# Reworking a nanobody against a Hyphomicrobiales nodulation protein

The starting design is a nanobody, a single antibody domain, modelled with its binding loops against an acidic, helical face of a nodulation protein from Hyphomicrobiales.

The target, possibly one domain of the full protein: MGEDANAAIRRFPDRSRAISDLFARDEGFRDMCTDFATAEAELQRWRASEDPRRERRIDEYLVLVEDLAVEIANTLDATSFAPFSK

The starting nanobody: QGQLVESGGGLVQPGGSLRLSCADAGDIFFLYPMAWYRQAPGKERELVARIRYFGGANYADFVKGRFTISRDNAKSTLYLQMNSLKPEDTAMYYCARKLPAARSEEDLYWGQGTRVTVSA

Predicted structure:
Amino acid sequence: MGEDANAAIRRFPDRSRAISDLFARDEGFRDMCTDFATAEAELQRWRASEDPRRERRIDEYLVLVEDLAVEIANTLDATSFAPFSK
Amino acid sequence: QGQLVESGGGLVQPGGSLRLSCADAGDIFFLYPMAWYRQAPGKERELVARIRYFGGANYADFVKGRFTISRDNAKSTLYLQMNSLKPEDTAMYYCARKLPAARSEEDLYWGQGTRVTVSA
Repeated sequence: MGEDANAAIRRFPDRSRAISDLFARDEGFRDMCTDFATAEAELQRWRASEDPRRERRIDEYLVLVEDLAVEIANTLDATSFAPFSK
Repeated sequence: QGQLVESGGGLVQPGGSLRLSCADAGDIFFLYPMAWYRQAPGKERELVARIRYFGGANYADFVKGRFTISRDNAKSTLYLQMNSLKPEDTAMYYCARKLPAARSEEDLYWGQGTRVTVSA
């Protein structure tokens, strides 16, 4: 549980409580954090790779990691907004 | 354009099966979330199934158990295995892919669709 959230907490350390709370109660957010952790792990694997596609893959995974970080931040912001839903 | 190409639609009897495919042209990096949507005549487009960056899948309640979404990243291809088809599944089926947020304000990019007809 908390291990999949660790990558997100490292990226947003001043939002650690909010990440932990939402991770505990929201399956979609857990999936998002897991994807973020996986994307970061794949980026590091490519950085260490000797594969000829290395530089292209690093660029692609950097974009993916940033997109997931934006999704996490947006989800946290929307949760703090949510007390009045229709 | 021709970047997402659906195939595998057709006419099938109730209870039959079809496998839809969605290929992206060329060998491109194919990690972004993808989905199948459908639109029956006179109805709004609705999500059928989606698959996440690394393979997790979600299904609309109406298709759970009968359809299976999958992807083959080596072939840059998304699939929808459709079993136990019913006349209510008659629709145009669309493939969609999420675009990177840094590259577009629009989230999804669509194929042209493949027709599925289920009739007695």

Nothing is measured in a lab: the structures are predicted, and each effect is called from a model's assessment of the interface. Numbering runs sequentially along each chain and follows no antibody scheme.

In the binder's first loop, CDR1, Leu31 rests on target Tyr61, while Tyr32 meets target Leu64 and hydrogen-bonds to Asp67. In CDR2, Arg52 lies against target Asp31 and forms a salt bridge with Asp35. Binder Tyr53 covers target Asp35, Leu64 and Leu68 and hydrogen-bonds to Glu71, and binder Phe54 sits among target Asp35, Thr38, Ala39 and Tyr61. In CDR3, Lys98 pairs with target Glu71, and the backbone of Ala101 and Ala102 hydrogen-bonds to target Asp67.

Each round changes the best design so far, called the parent, and is judged against it.

## Round 1: Glycine for Ile28, isoleucine for Phe30

Per the model, glycine in place of Ile28, together with isoleucine in place of Phe30, probably boosts affinity for the target. Neither original CDR1 residue holds a steady contact. Now Ile30 nestles against target Glu60 and Tyr61, and Gly28 grazes Glu60.

The nanobody shifts, so that its Asp27 pairs with target Arg56 and its Leu31 reaches target Val63, while its Tyr32 hydrogen bond and Lys98 salt bridge disappear. Neither change can be credited alone, and both carry forward.

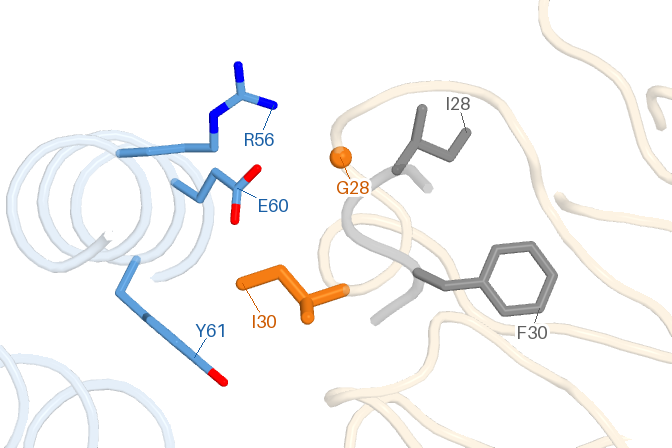
Glycine and isoleucine in place of Ile28 and Phe30, with old side chains gray, new ones orange, and target Arg56, Glu60 and Tyr61 blue. Throughout, dashed lines are the polar contacts of just the one model drawn; the text counts only contacts that most of the models share.

## Round 2: Proline for Ile30

The variant with proline in place of Ile30, set against the parent, is predicted to be a weaker binder. Position 30 lets go of target Glu60 and Tyr61, and binder Phe29 takes its place as the pose moves. Binder Leu31 trades target Val63 for Tyr61. Proline's constrained backbone may be reshaping the loop.

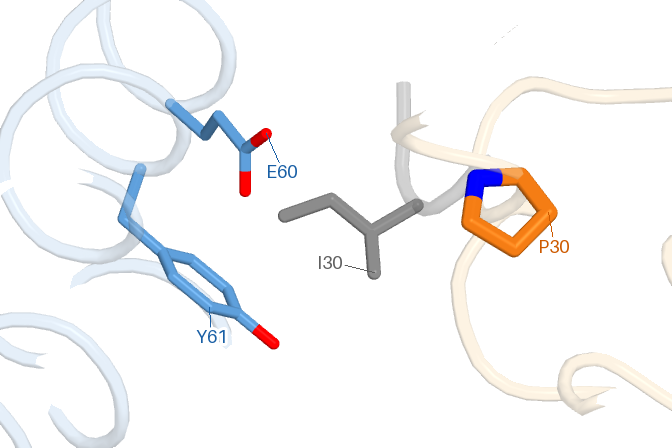
Proline in place of Ile30, beside target Glu60 and Tyr61.

## Round 3: Threonine for Phe54

With threonine in place of Phe54, the nanobody is expected to bind far less tightly than the parent. The phenyl ring spans target Asp35, Thr38, Ala39, Tyr61 and Leu64, a surface that small, polar threonine probably cannot cover. The model cannot place this variant reliably, so its contacts are unknown.

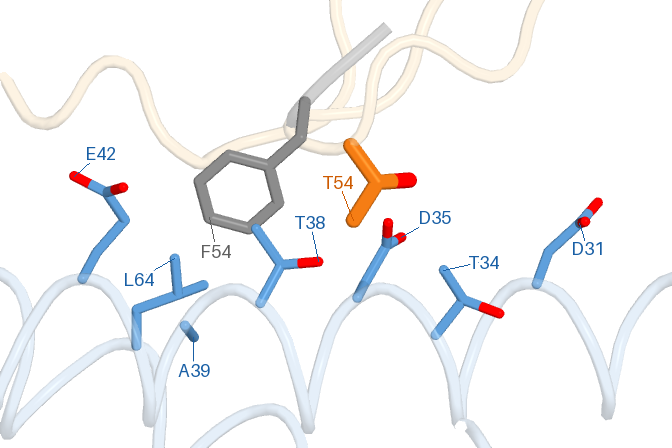
Threonine in place of Phe54, laid onto the parent's pose near target Asp35, Thr38, Ala39 and Leu64.

## Round 4: Asparagine for Tyr53

Asparagine in place of Tyr53 makes predicted binding stronger. Tyrosine leans on target Asp35, Leu64 and Leu68, whereas asparagine keeps only Leu64. Next door, however, binder Arg52 leaves target Asp31, settles on Met32 and gains a salt bridge with Glu71. The smaller side chain seems to give that arginine room, outweighing the loss of binder Ile30's contact with target Glu60. Asn53 joins the parent.

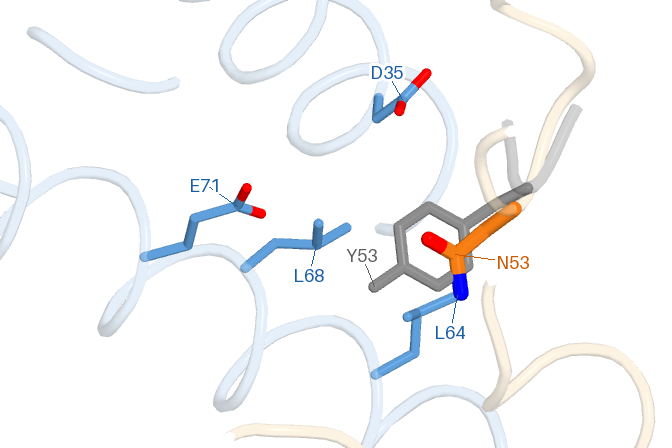
Asparagine in place of Tyr53, with target Asp35, Leu64, Leu68 and Glu71.

## Round 5: Asparagine for Arg52

According to the model, asparagine in place of Arg52 probably lowers affinity sharply. Arginine lies on target Met32 and bridges to both Asp35 and Glu71. Asparagine has neither the length nor the charge, which may be why no dependable pose emerges.

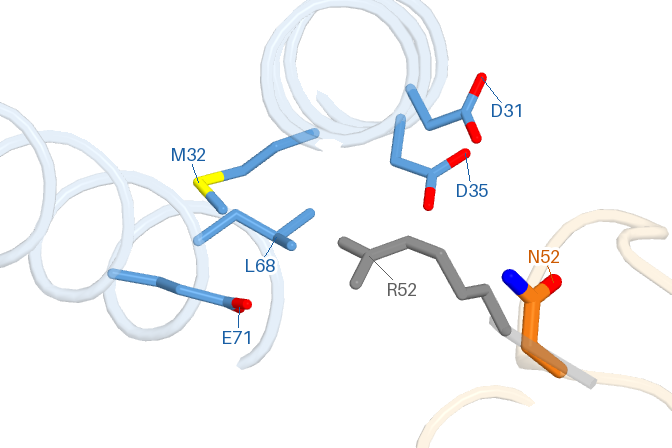
Asparagine in place of Arg52, near target Met32, Asp35 and Glu71.

## Round 6: Serine for Arg52

Compared with the parent, the variant with serine in place of Arg52 is a much weaker binder in the prediction. Its placement is again too uncertain to read. Serine is shorter still, and a neutral hydroxyl is unlikely to substitute for the salt bridges to target Asp35 and Glu71.

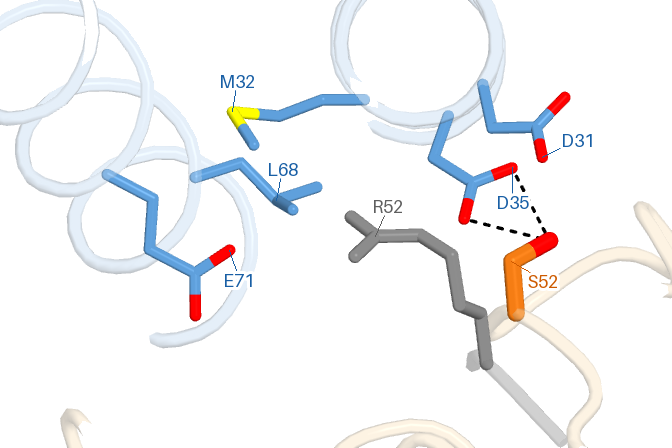
Serine in place of Arg52, near target Met32, Asp35 and Glu71.

## Round 7: Glutamine for Ile30

With glutamine in place of Ile30, the modelled nanobody binds less tightly than the parent. Packing against target Tyr61 gives way to a hydrogen bond, and binder Leu31 loses target Val63. Gains elsewhere, including a salt bridge from binder Asp27 to target Arg57, do not compensate. An exposed hydrogen bond competes with water, so it may be worth less than the nonpolar contact it replaces.

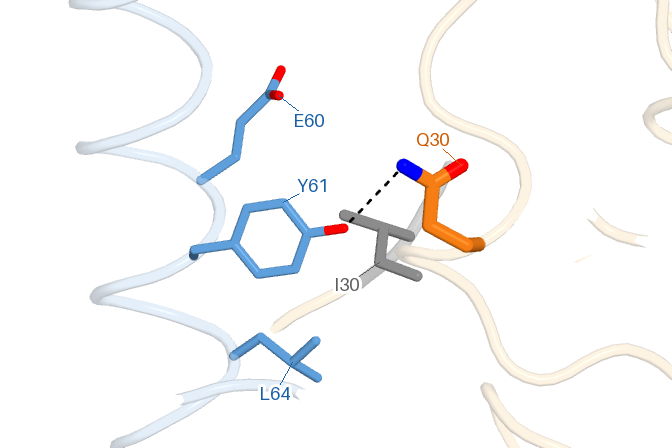
Glutamine in place of Ile30, with target Glu60, Tyr61 and Leu64.

## Round 8: Isoleucine for Pro33

Isoleucine in place of Pro33 strengthens computed binding. The proline has no lasting contact, and isoleucine only brushes target Glu71. More happens elsewhere: binder Pro100 now rests on target Leu68 and Glu71, and binder Ile30 regains target Glu60. The benefit looks indirect, perhaps arising from how the loops settle together. Ile33 carries forward.

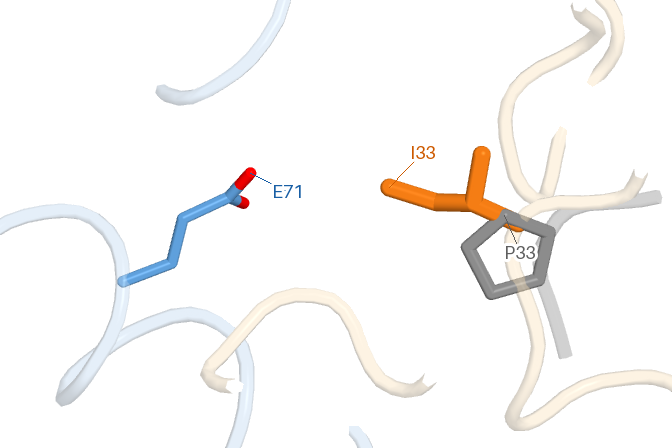
Isoleucine in place of Pro33, beside target Glu71.

## Round 9: Leucine for Phe54

Per the model, leucine in place of Phe54 probably causes a large drop in affinity. Leucine keeps target Thr38, Ala39 and Leu64 but misses Asp35 and Tyr61. Binder Asn53 picks up target Leu64, while binder Ala101 loses its backbone hydrogen bond to target Asp67. Being hydrophobic appears insufficient without the breadth of a flat ring.

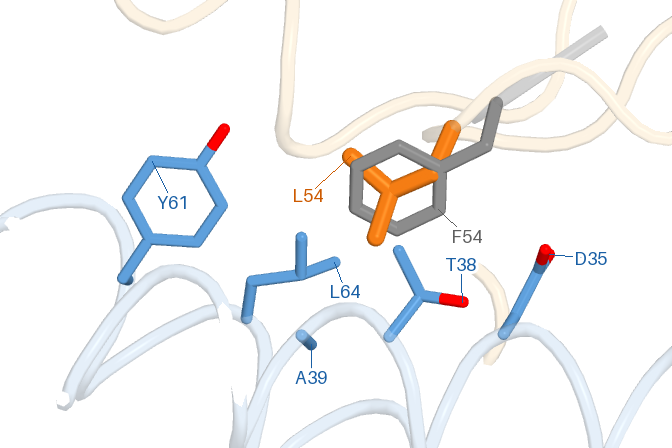
Leucine in place of Phe54, among target Asp35, Thr38, Ala39, Tyr61 and Leu64.

## Round 10: Serine for Ile30

The variant with serine in place of Ile30 is predicted to be a weaker binder than the parent. Serine hydrogen-bonds to target Tyr61 but gives up isoleucine's packing there and on Glu60, which binder Leu31 now touches. As with glutamine, a polar contact seems a poor exchange for a branched hydrocarbon.

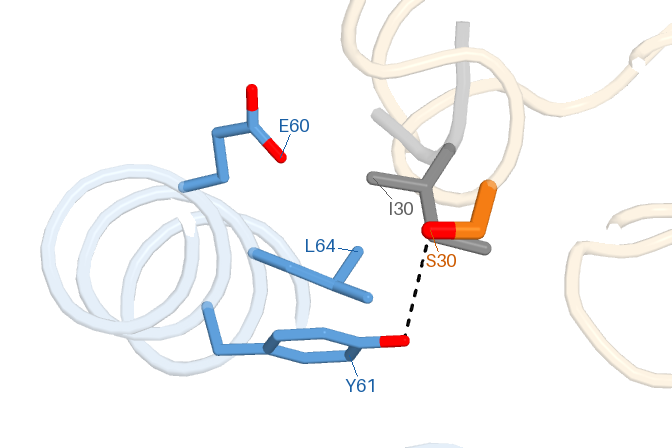
Serine in place of Ile30, with target Glu60, Tyr61 and Leu64.

## Round 11: Tyrosine for Leu31

With tyrosine in place of Leu31, the nanobody is expected to hold the target less tightly than the parent does. Leucine covers the hydrophobic target pair Val63 and Leu64. Tyrosine keeps Val63 but trades Leu64 for Glu60, which binder Ile30 loses. The larger ring may fit this patch less snugly.

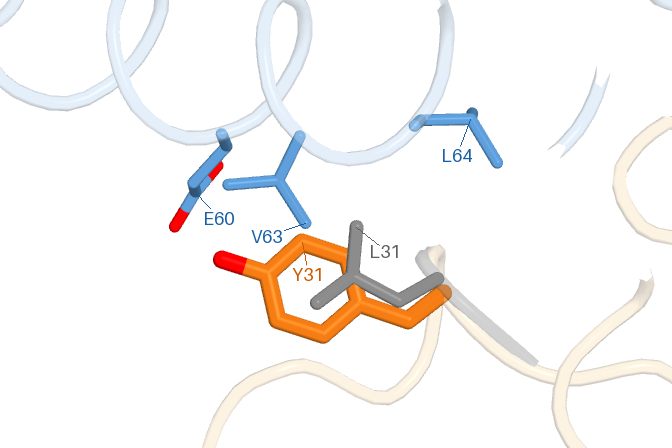
Tyrosine in place of Leu31, against target Glu60, Val63 and Leu64.

## Round 12: Tyrosine for Phe54

Tyrosine in place of Phe54 makes predicted binding weaker. The ring still meets target Asp35, Thr38, Ala39 and Leu64, but no longer Tyr61. Binder Ile30 also slips off target Glu60, although binder Asp27 pairs with target Arg56. Keeping a ring may explain why tyrosine costs less than leucine or threonine, while its added hydroxyl plausibly disturbs the fit.

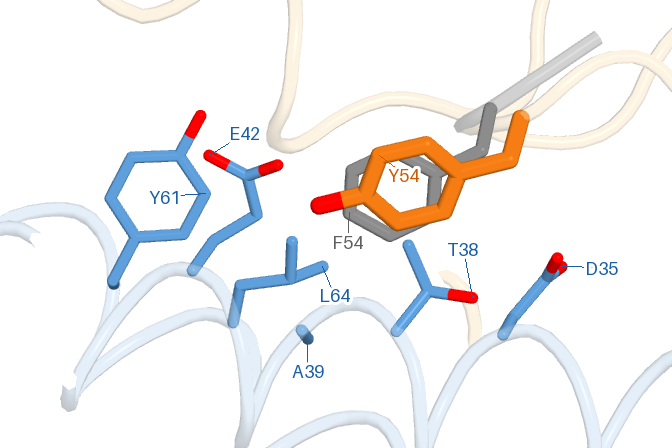
Tyrosine in place of Phe54, among target Asp35, Thr38, Ala39, Glu42, Tyr61 and Leu64.

## Round 13: Tryptophan for Arg52, arginine for Ala101

The model suggests that tryptophan in place of Arg52, with arginine in place of Ala101, greatly lowers affinity. Tryptophan spreads over target Asp31, Met32, Asp35 and Leu68, but the salt bridges to Asp35 and Glu71 are gone. Binder Arg101 stays on target Val70 and replaces alanine's backbone hydrogen bond to Asp67 with a salt bridge.

The pose also moves, bringing the backbone of binder Asn53 and Phe54 into hydrogen bonds with target Asp35. Rounds 5 and 6 make the loss of Arg52 a likely cause, but this pairing cannot separate the two changes.

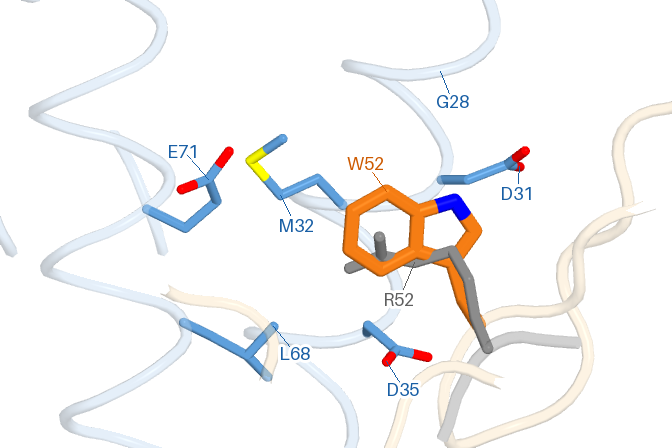
Tryptophan in place of Arg52, with target Asp31, Met32, Asp35, Leu68 and Glu71.

## Round 14: Arginine for Pro100

Set against the parent, the variant with arginine in place of Pro100 is computed to be a weaker binder. Arginine retains proline's contacts with target Leu68 and Glu71 and adds a salt bridge to the latter. Yet binder Ala101 loses both its hydrogen bond to target Asp67 and its contact with Val70, and binder Ile30 leaves target Glu60. Proline's rigidity may hold CDR3 in a shape worth more than the extra charge pair.

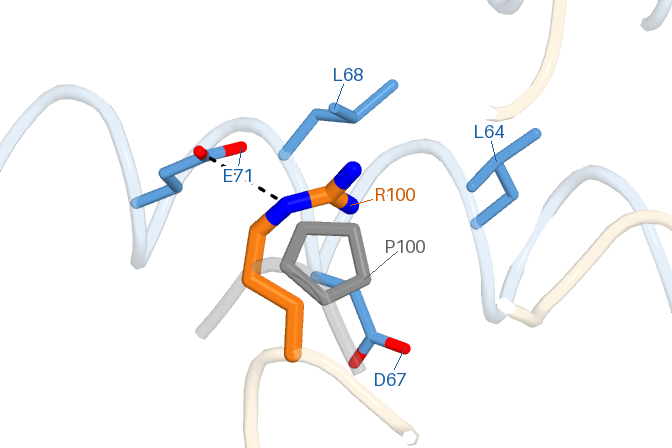
Arginine in place of Pro100, near target Asp67, Leu68 and Glu71.

## Round 15: Asparagine for Leu99

With asparagine in place of Leu99, the nanobody is predicted to bind about as tightly as the parent. Leucine only skims target Asp67, whereas asparagine hydrogen-bonds to it. Binder Ala101 switches its backbone hydrogen bond from target Asp67 to Asn74, and binder Ile30 loses target Glu60. The gains and losses seem to cancel, and the parent keeps Leu99.

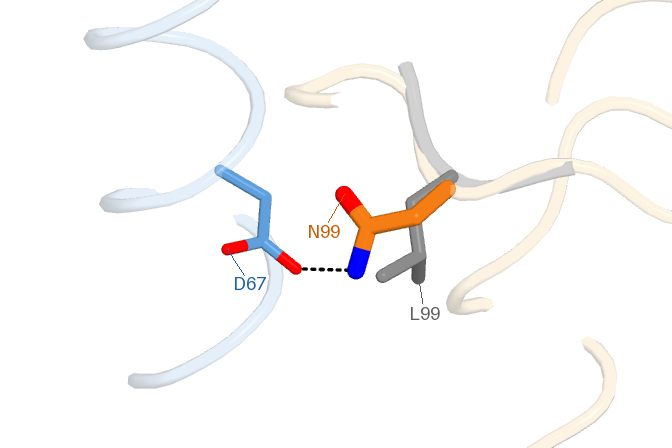
Asparagine in place of Leu99, beside target Asp67.

## Round 16: Phenylalanine for Leu99

Phenylalanine in place of Leu99 makes little difference to modelled binding. Like leucine, it hardly reaches target Asp67. Binder Pro100 gains contact with that aspartate, while binder Ile30 loses target Glu60. Position 99 appears to lie at a tolerant edge of the interface, and the parent stays as it is.

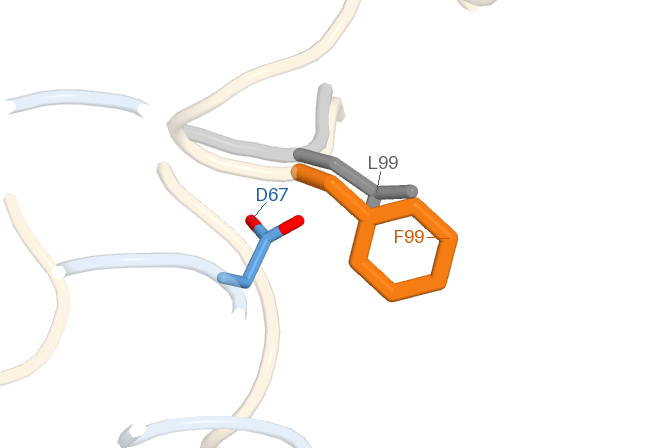
Phenylalanine in place of Leu99, beside target Asp67.

## Round 17: Arginine for Pro100, glycine for Glu105

Per the model, arginine in place of Pro100, plus glycine in place of Glu105, probably lowers affinity. Arg100 again adds a salt bridge to target Glu71, and binder Ala101 again loses its hold on target Asp67 and Val70. Binder position 105 makes no steady contact either way. Despite a new backbone hydrogen bond from binder Gly28 to target Glu60, the result resembles that of Arg100 alone.

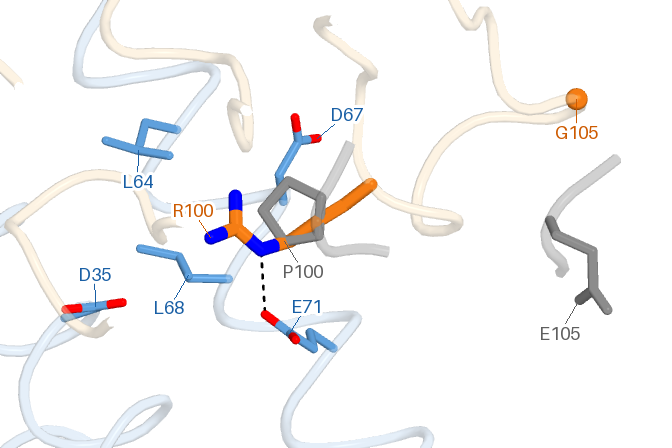
Arginine and glycine in place of Pro100 and Glu105, with target Asp67, Leu68 and Glu71.

## Round 18: Tyrosine for Asn53

The variant with tyrosine in place of Asn53 is predicted to be a far weaker binder than the parent. Tyrosine presses on target Asp35, Leu64 and Leu68, which asparagine only grazes in this parent. Meanwhile binder Arg52 returns to target Asp31, giving up Met32 and the Glu71 salt bridge, and binder Pro100 loses target Leu68. This mirrors round 4 and supports the idea that bulk here crowds out more valuable contacts.

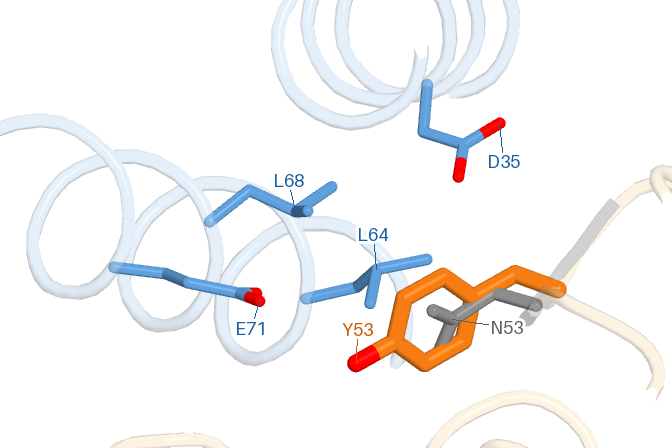
Tyrosine in place of Asn53, with target Asp35, Leu64, Leu68 and Glu71.

## Round 19: Leucine for both Ile30 and Phe54

With leucine in place of both Ile30 and Phe54, the nanobody is expected to bind much less tightly than the parent. Leu30 keeps target Tyr61 and trades Glu60 for Leu64. Binder Leu54 retains target Asp35, Thr38 and Ala39 but loses Tyr61 and Leu64, and binder Ala101's hydrogen bond to target Asp67 breaks. Leu54 alone is very costly in round 9, so it could explain this drop, leaving the effect of Leu30 unclear.

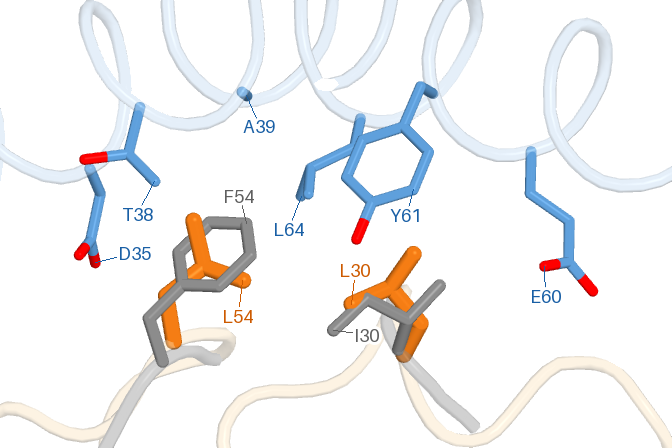
Leucines in place of Ile30 and Phe54, among target Asp35, Thr38, Ala39, Glu60, Tyr61 and Leu64.

## The resulting design

The best design overall is the parent formed in round 8, carrying Gly28, Ile30, Ile33 and Asn53. Its interface is modelled with confidence, and its predicted binding is far stronger than that of the starting design.

Its sequence: QGQLVESGGGLVQPGGSLRLSCADAGDGFILYIMAWYRQAPGKERELVARIRNFGGANYADFVKGRFTISRDNAKSTLYLQMNSLKPEDTAMYYCARKLPAARSEEDLYWGQGTRVTVSA

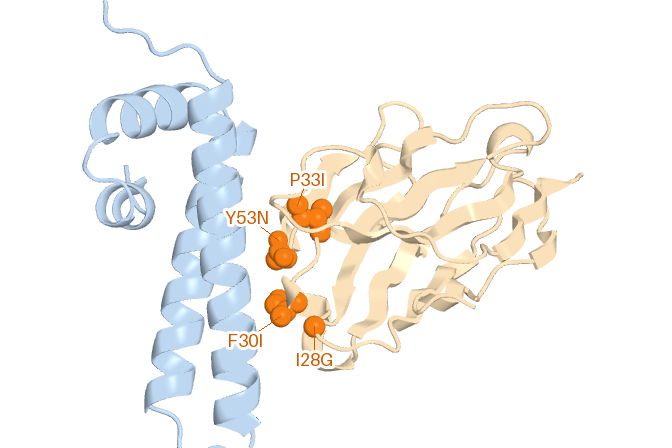
The whole final complex, with the target pale blue, the binder pale orange and side chains that differ from the start as orange spheres.

## What this target wants from a binder

The predictions favor an interface anchored in CDR2. Binder position 52 calls for arginine, whose long, positive side chain lies on target Met32 and reaches both Asp35 and Glu71. Position 54 calls for phenylalanine, stretching from target Asp35, Thr38 and Ala39 across to Tyr61 and Leu64. Between these anchors, compact asparagine is preferred to tyrosine, apparently because it leaves the arginine room.

In CDR1, the model favors branched hydrophobic residues: Ile30 on target Glu60 and Tyr61, Leu31 on target Val63 and Leu64, and the binder's Ile33 in a seemingly indirect supporting role. In CDR3, it favors Pro100 against target Leu68 and Glu71, with binder Ala101 touching target Val70 and hydrogen-bonding through its backbone to Asp67. Binder position 99 accepts both the polar and the aromatic residue tried.

On the binder, the predictions argue against removing the charge at 52, putting a bulky ring at 53, or shrinking or hydroxylating the ring at 54. They also disfavor proline or polar residues at 30, tyrosine at 31 and arginine at 100. Even on this acidic surface, an added salt bridge can come with weaker predicted binding when neighboring contacts are lost.